Client: What surface of the target does the binder cover?

Consultant: A patch of short strands and loops with adjoining helices, on a Bacteroidota protein containing a UDP N-acetylglucosamine O-acyltransferase C-terminal domain. The structures and binding effects I describe all come from computation, with nothing measured.

Client: The target sequence is MNLAGHITIDDYAILGGLTAVHQFVQIGRHVMVGGGSLVMKDVPHYVKAARNPLSYEGVNSIGLRRRGFTQEQINNIHEIYRYLFIKNSNISQGLKMVQAELPDTAEKDEIVQFIMASQRGIMKGYHSTIS

The starting design, a 94-residue minibinder, is GLRSFITRKTSELISALENSDKAGSEKALAAYDKAVVSEMMKNGISKDRAQTLVDFVAISAANHIRYRSNGMKDLAELSIEHIKRDHKQLVASV

Predicted starting complex, target first:
């Protein structure tokens, strides 16, 4: 039982030094969080996140390859996050499009479930960093 | 020393990413990963820690290659900035 501020950090997630995580935050599998981050929102599976406010910086393709994911699986994950954080104006619309248009995969199901279950909301996409 | 070695390898990586095709860029990234992890281990850093620190840079480089290949020029350019930031954090960690 994890009682340290009710934080969930899933398998193979790596947090850079001096990273602070808010209570009730969920950090997904195979996540890489850059050093010096303040994690106030949930970080979905398979991504690199950095900056303040914490934002999407791509798929952790290197870690995934090392853990035996195929190039096809990694490409599918990239496409999911292109829909969620790049192609669509908000994550709710992106989620609808991912479910309607992208192939059914275990990784898609896991990502969709993570986002739907999120109580604190999901970290920002690339569009949130355009000044 | 180790920091200057890493700095030279990051400069070589960025140059290759900006001046090579996808295959050349992927080769440069693999060479960067191997060379920097090996040199860090020679300087007493565990393989797991070295690989973790290098992965922050390598992920940004891999994303650059993908974004450029897909014609996403603004994101590819931003990924170069992320490589530079991640490099500074790597050097500060050693």
């Amino acid at each position: 039982m994890n009682l340290a501020g009710h934080i969930t950090i899933d398998d193979y997630a790596i947090l850079g030094g001096l990273t602070a995580v808010h209570q009730f935050v969920q950090i997904g599998r195979h996540v890489m969080v850059g050093g010096g981050s303040l994690v106030m929102k949930d970080v979905p599976h398979y991504v690199k996140a950095a900056r303040n406010p914490l934002s999407y910086e791509g798929v952790n393709s290197i870690g995934l390859r090392r853990r035996g994911f195929t190039q096809e699986q990694i490409n599918n994950i990239h496409e999911i996050y292109r829909y969620l954080f790049i192609k669509n104006s908000n994550i709710s619309q992106g989620l609808k499009m991912v479910q309607a248009e992208l192939p059914d995969t275990a990784e898609k199901d896991e990502i969709v479930q993570f986002i739907m279950a999120s109580q604190r909301g999901i970290m920002k996409g690339y569009h949130s960093t355009i000044s | 020393g180790l920091r200057s070695f890493i700095t030279r390898k990051t400069s070589e990586l960025i140059s290759a990413l900006e001046n090579s095709d996808k295959a050349g860029s992927e080769k440069a990234l693999a060479a960067y990963d191997k060379a920097v992890v090996s040199e860090m281990m020679k300087n007493g850093i565990s393989k797991d820690r070295a690989q973790t620190l290098v992965d922050f840079v390598a992920i940004s480089a891999a994303n650059h290659i993908r974004y450029r290949s897909n014609g996403m020029k603004d994101l590819a350019e931003l990924s170069i900035e992320h490589i530079k930031r991640d490099h500074k954090q790597l050097v500060a960690s050693v």

I'll compare each variant with the parent sequence, meaning the best design so far. The binder's Ala58, in helix 3, only grazes the target's Ile62. Would the A58L variant outcompete the parent sequence?

Consultant: Yes, the prediction is that it would, so A58L is carried forward. Leucine reaches far enough to rest against Ile62, and the added hydrophobic contact may help in this setting.

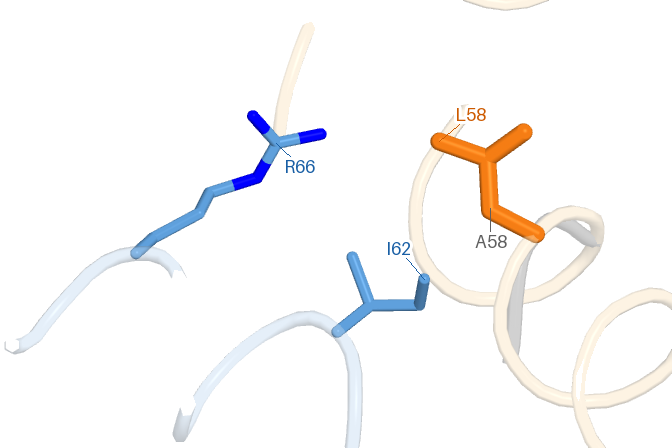
A58L near the target's Ile62 and Arg66, with the old side chain gray, the new one orange and target residues blue. Dashes in these pictures mark polar contacts in a single prediction; the text counts only contacts that most of the models share.

Client: Binder Asn63, in helix 3, hydrogen-bonds to the backbone of target Glu57. True or false: N63L would boost affinity.

Consultant: False; predicted affinity goes down. Leucine lies against target Gly58 but loses the hydrogen bond, while binder Ile59 and Ala62 lose contact with target Met32 and Ile62, respectively. Exposed backbone probably suits a polar partner better.

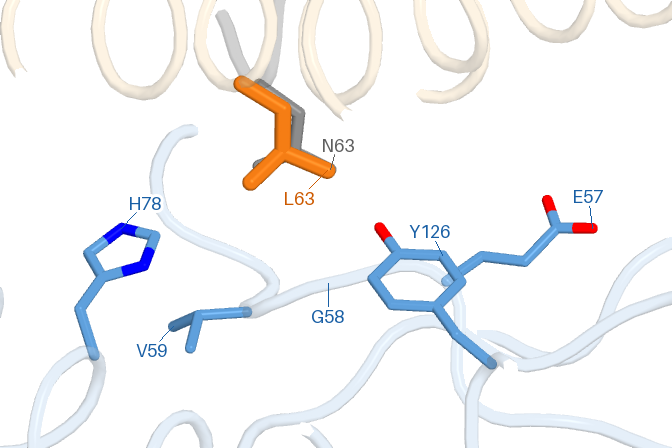
N63L with the target's Glu57, Gly58 and Val59.

Client: Binder Arg85, in helix 4, forms a salt bridge with target Glu57 but sits near the like charges of Lys48 and Arg51. Is binding preserved in the R85Y variant?

Consultant: No, it's predicted to be greatly reduced. Tyrosine leans on Arg51, and contacts elsewhere with the target's Tyr126, Ile86 and Gly35 disappear. The bulky ring may shift how the binder sits.

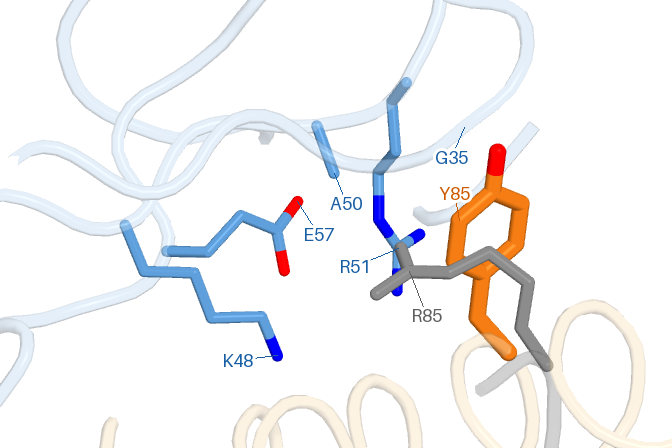
R85Y with the target's Lys48, Arg51 and Glu57.

Client: Binder Phe56, in helix 3, covers target Met32, Val33 and Gly34, with a backbone hydrogen bond to Lys48. True or false: the F56Q variant binds less tightly than the parent sequence.

Consultant: True, far less tightly in the model. The binder adopts a different pose, with glutamine just brushing target Glu57. A polar side chain seems a poor substitute for the ring on that nonpolar patch.

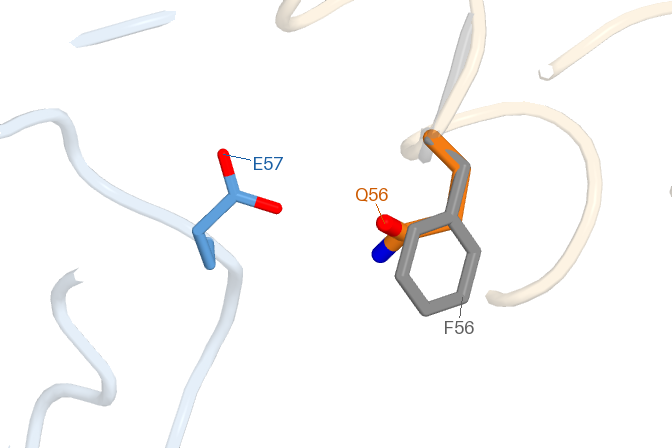
F56Q near the target's Glu57, with the old binder laid onto the new pose.

Client: Binder Ser79, in helix 4, has only faint contact with target Tyr126. Is binding impaired by S79D?

Consultant: No, it's predicted to be preserved, and the parent sequence stays. Aspartate skims target Glu57 and Tyr126, and binder Tyr67 gains contact with target Ile86. This position looks too peripheral for the charge to matter much.

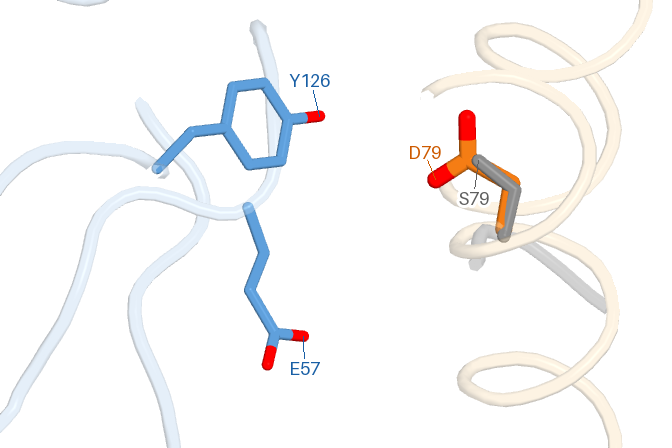
S79D with the target's Glu57 and Tyr126.

Client: Back to binder Asn63 and its hydrogen bond to the target's Glu57 backbone. Does the N63F variant bind more tightly than the parent sequence?

Consultant: No, it's expected to bind far less tightly. The model finds no reliable placement for the binder, so I can't describe new contacts. As with leucine, a nonpolar side chain presumably suits this backbone poorly, and the ring may also crowd it.

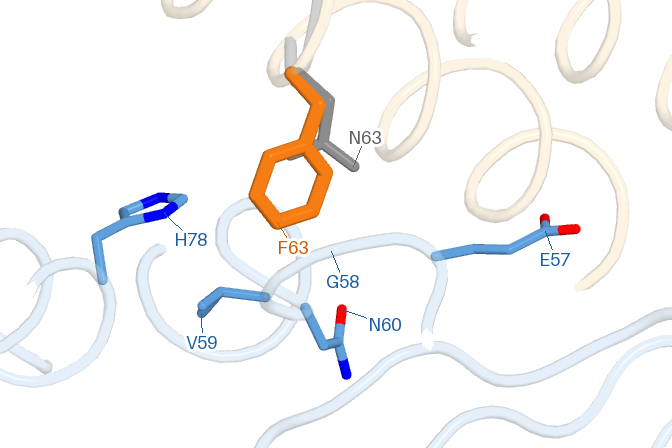
N63F laid onto the earlier design's pose, with the target's Glu57, Gly58, Val59 and Asn60.

Client: Binder Phe56 spans target Met32, Val33 and Gly34. Would the F56I variant outcompete the parent sequence?

Consultant: No, the model expects it to lose. Isoleucine keeps Met32 and the backbone bond to target Lys48, but gives up Val33 and Gly34. Being hydrophobic apparently isn't enough; a flat ring can lie across a glycine as a branched side chain cannot.

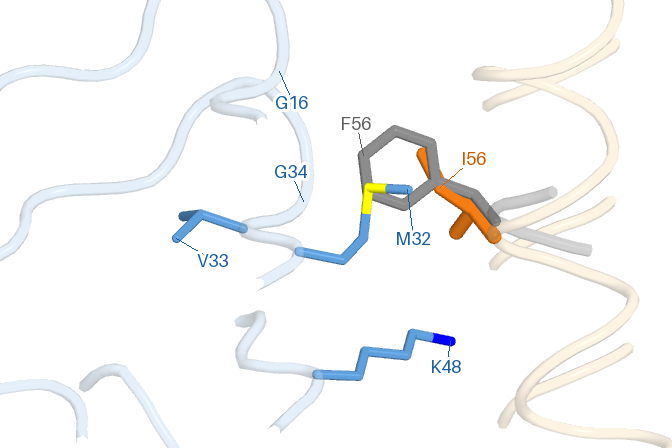
F56I with the target's Met32, Val33, Gly34 and Lys48.

Client: Binder Arg66, in helix 3, hydrogen-bonds to target Asn75 and lies against His78. True or false: R66H would boost affinity.

Consultant: True, predicted affinity goes up, and R66H joins A58L in the parent sequence. Histidine both touches and hydrogen-bonds to His78. Binder Asn63 gains contact with target Gly58 and a bond to the Val59 backbone, and binder Leu29 reaches target Ile62, though binder Thr52 leaves target Ile14. The shorter side chain may let the helix settle closer.

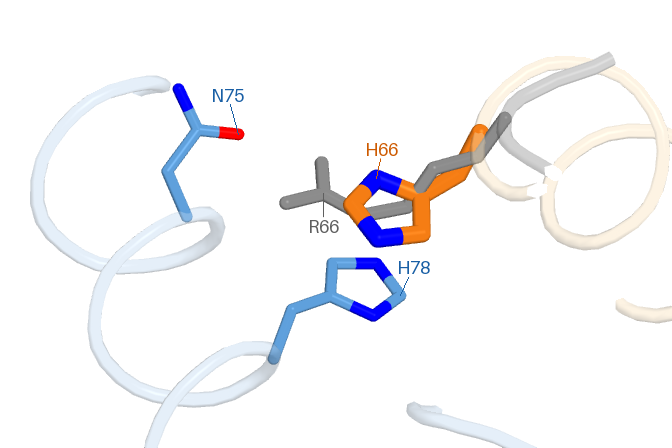
R66H with the target's Asn75 and His78.

Client: Binder Arg85 still pairs with target Glu57, close to Lys48 and Arg51. Is binding preserved in the R85E variant?

Consultant: Yes, essentially preserved in the prediction, so arginine stays. Glutamate makes no lasting target contact, binder Asp86 comes near the like-charged Glu57, and Asn63 loses its bond to Glu57. Lost attraction and relieved repulsion may cancel. That suggests tyrosine's trouble was its ring more than the missing salt bridge.

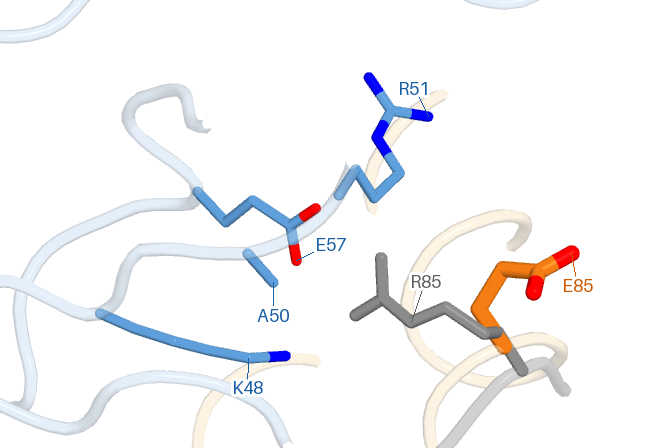
R85E with the target's Lys48, Arg51 and Glu57.

Client: Binder Leu75, in helix 4, nestles against target Ile86, Tyr126 and Ile130. True or false: the L75H variant binds less tightly than the parent sequence.

Consultant: False; computed binding is roughly equal, and leucine stays. Histidine keeps Ile86 and Tyr126 but not Ile130, and binder Leu29 slips off target Ile62. The two retained contacts may be sufficient.

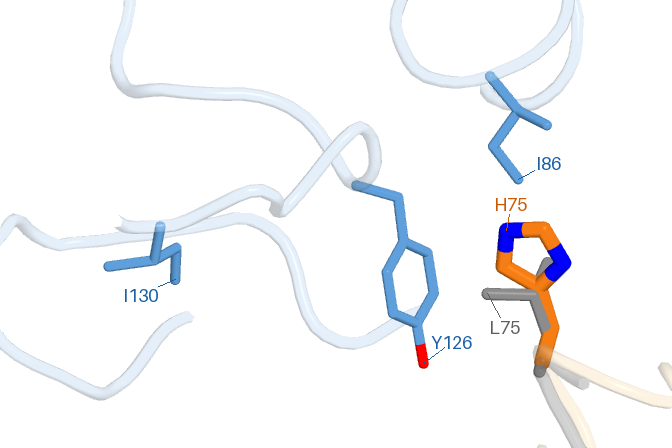
L75H with the target's Ile86, Tyr126 and Ile130.

Client: Binder Leu58 rests against target Ile62. Is binding impaired by the reversion L58A?

Consultant: No, the model has it preserved, though the parent sequence keeps leucine. Alanine now reaches Ile62 itself, while binder Leu29, Asp33 and Asn63 lose links to target Ile62, Arg66 and Glu57, respectively. Leucine's earlier advantage seems to depend on context, perhaps fading once histidine is at binder position 66.

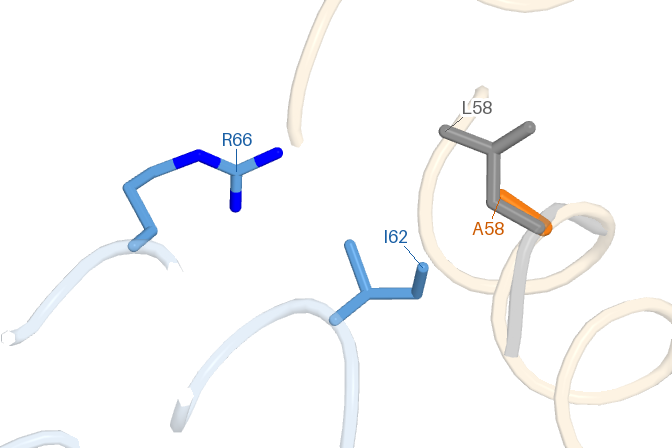
L58A with the target's Ile62 and Arg66.

Client: Take binder Leu75 again, against target Ile86, Tyr126 and Ile130. Does the L75M variant bind more tightly than the parent sequence?

Consultant: No, just as tightly by prediction, so it isn't adopted. Like histidine, methionine holds Ile86 and Tyr126 and drops Ile130, which suggests that last contact contributes little.

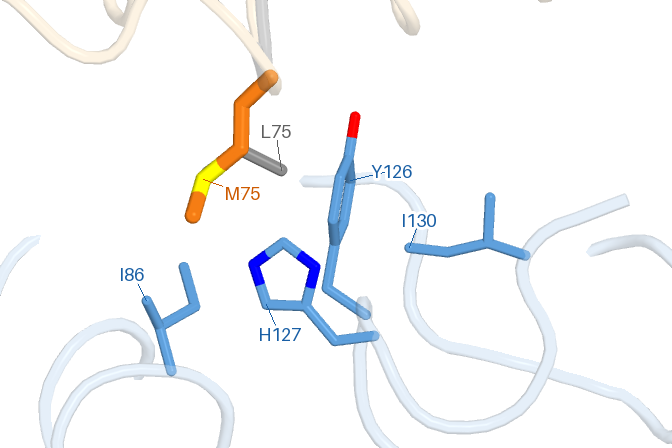
L75M with the target's Ile86, Tyr126, His127 and Ile130.

Client: Binder Tyr67, in helix 3, touches and hydrogen-bonds to target Tyr126. Would the Y67L variant outcompete the parent sequence?

Consultant: Plausibly not; they look evenly matched in the model, and tyrosine stays. Leucine only grazes target Ile86 and Tyr126, and the binder's links to Ile62 through Leu29 and to Val59 through Asn63 go. Binder Leu75 and Ser79 gain backbone hydrogen bonds with Tyr126, however, and Thr52 regains target Ile14, which may compensate.

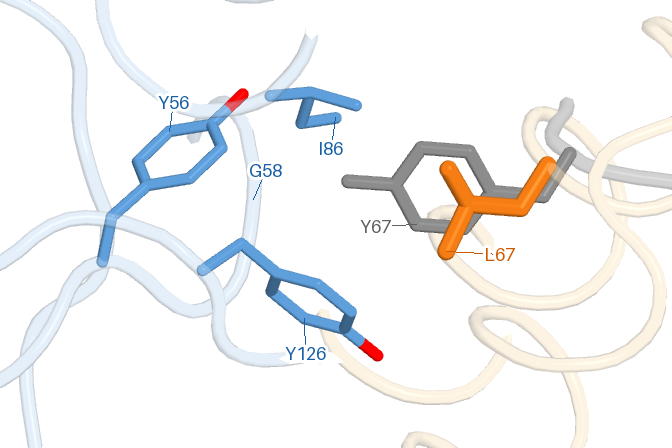
Y67L with the target's Ile86 and Tyr126.

Client: Binder Leu29, in helix 2, contacts target Ile62. True or false: L29F would boost affinity.

Consultant: False; modelled affinity goes down. Phenylalanine still meets Ile62, but binder Leu58 no longer does. The larger ring probably disturbs the binder's cluster of side chains around that isoleucine.

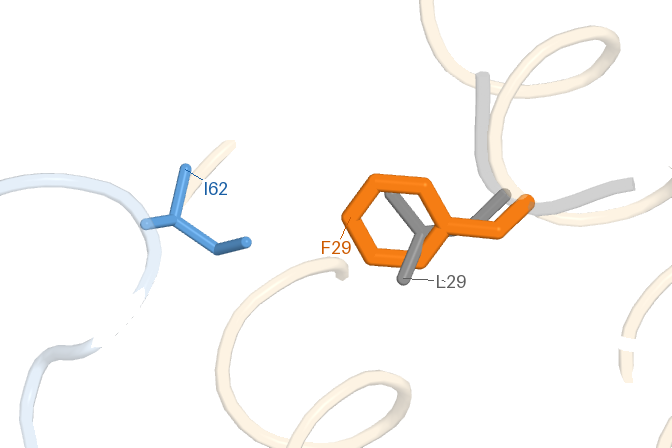
L29F with the target's Ile62.

Client: At that same contact between binder Leu29 and target Ile62, is binding preserved in the L29I variant?

Consultant: Yes, it's predicted to be essentially preserved, and leucine stays. Isoleucine hardly reaches Ile62, so a looser contact here seems easier to tolerate than extra bulk.

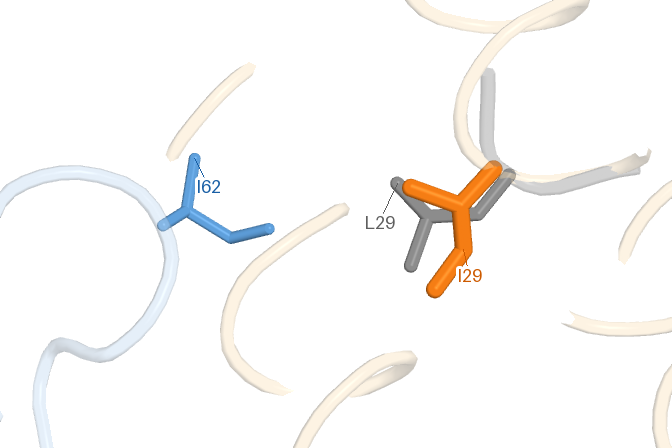
L29I with the target's Ile62.

Client: Binder His82, in helix 4, lies against target Glu57. True or false: the H82Y variant binds less tightly than the parent sequence.

Consultant: False; predicted binding is roughly equal, so histidine stays. Tyrosine keeps Glu57 and adds both contact and a hydrogen bond with target Arg51. The contacts don't explain why that brings no gain.

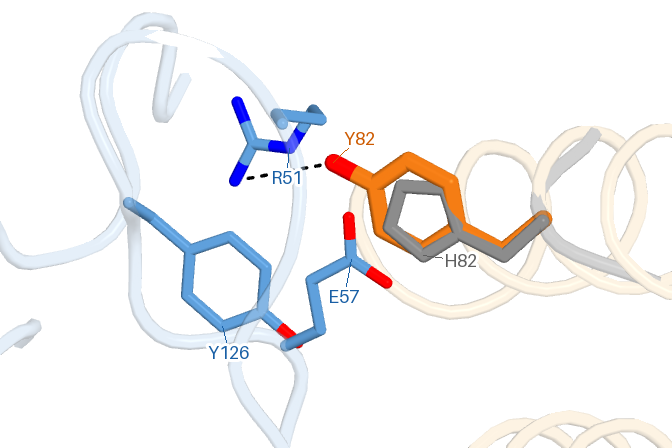
H82Y with the target's Arg51, Glu57 and Tyr126.

Client: Binder Asp74, in helix 4, has no persistent contact with the target. Is binding impaired by D74N?

Consultant: No, it's expected to be preserved, and the parent sequence stands. Asparagine doesn't engage the target either, so the charge probably matters little. Binder Asn63 loses its bond to target Glu57 without evident cost.

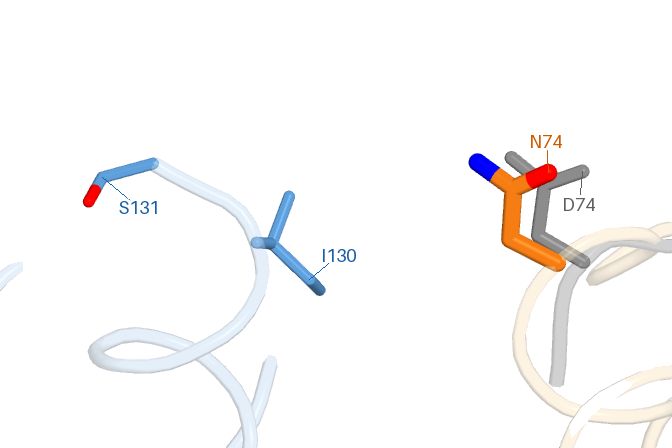
D74N with the target's Ile130 and Ser131.

Client: Binder Leu75 still sits against target Ile86, Tyr126 and Ile130. Does the L75W variant bind more tightly than the parent sequence?

Consultant: No, the model has it binding just as tightly. Tryptophan keeps Ile86 and Tyr126 and trades Ile130 for target Tyr56, while binder Leu29 and Tyr67 lose their packing against Ile62 and Tyr126, respectively. The site seems to accept varied shapes without rewarding size.

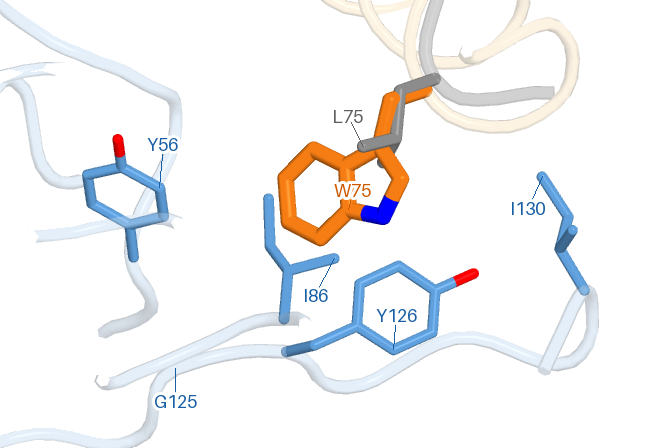
L75W with the target's Tyr56, Ile86, Tyr126 and Ile130.

Client: Which design comes out best overall?

Consultant: The one carrying A58L and R66H. It's predicted to bind far better than the starting design, with a confidently modelled interface.

Its sequence is GLRSFITRKTSELISALENSDKAGSEKALAAYDKAVVSEMMKNGISKDRAQTLVDFVLISAANHIHYRSNGMKDLAELSIEHIKRDHKQLVASV

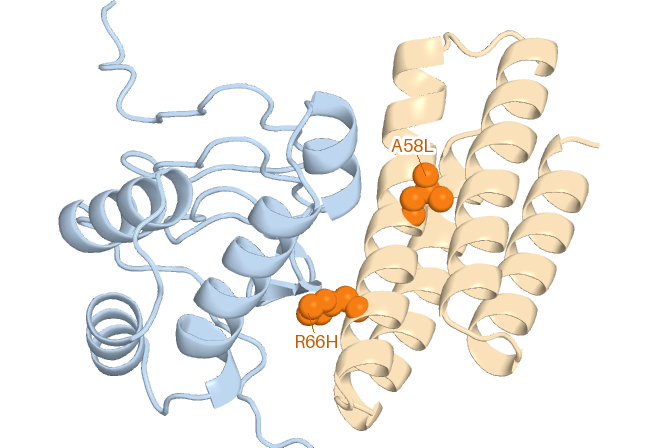
The whole final complex, with the target pale blue, the binder pale orange and side chains that differ from the start as orange spheres.

Client: So what does this target want from a binder?

Consultant: The predictions favor an interface built around helix 3. They prefer an aromatic ring at binder position 56, over the target's Met32, Val33 and Gly34, and a small polar side chain at 63, where asparagine bonds to the backbone of target Glu57 and Val59. At 66 they prefer histidine to arginine, facing target His78.

Around target Ile62, they favor modest aliphatic side chains: leucine or isoleucine at binder position 29, and leucine at 58, though alanine does as well alongside His66. Binder Ile59 and Ala62 complete that cluster, and Asp33, Asp55 and Asp86 form salt bridges with target Arg66 or Lys48, but no variant probes those five.

Binder positions 67, 74, 75, 79 and 82 tolerate the changes tried, and 85 accepts either charge. The predictions argue against glutamine or isoleucine at 56, hydrophobic side chains at 63, and bulky aromatic rings at 29 or 85.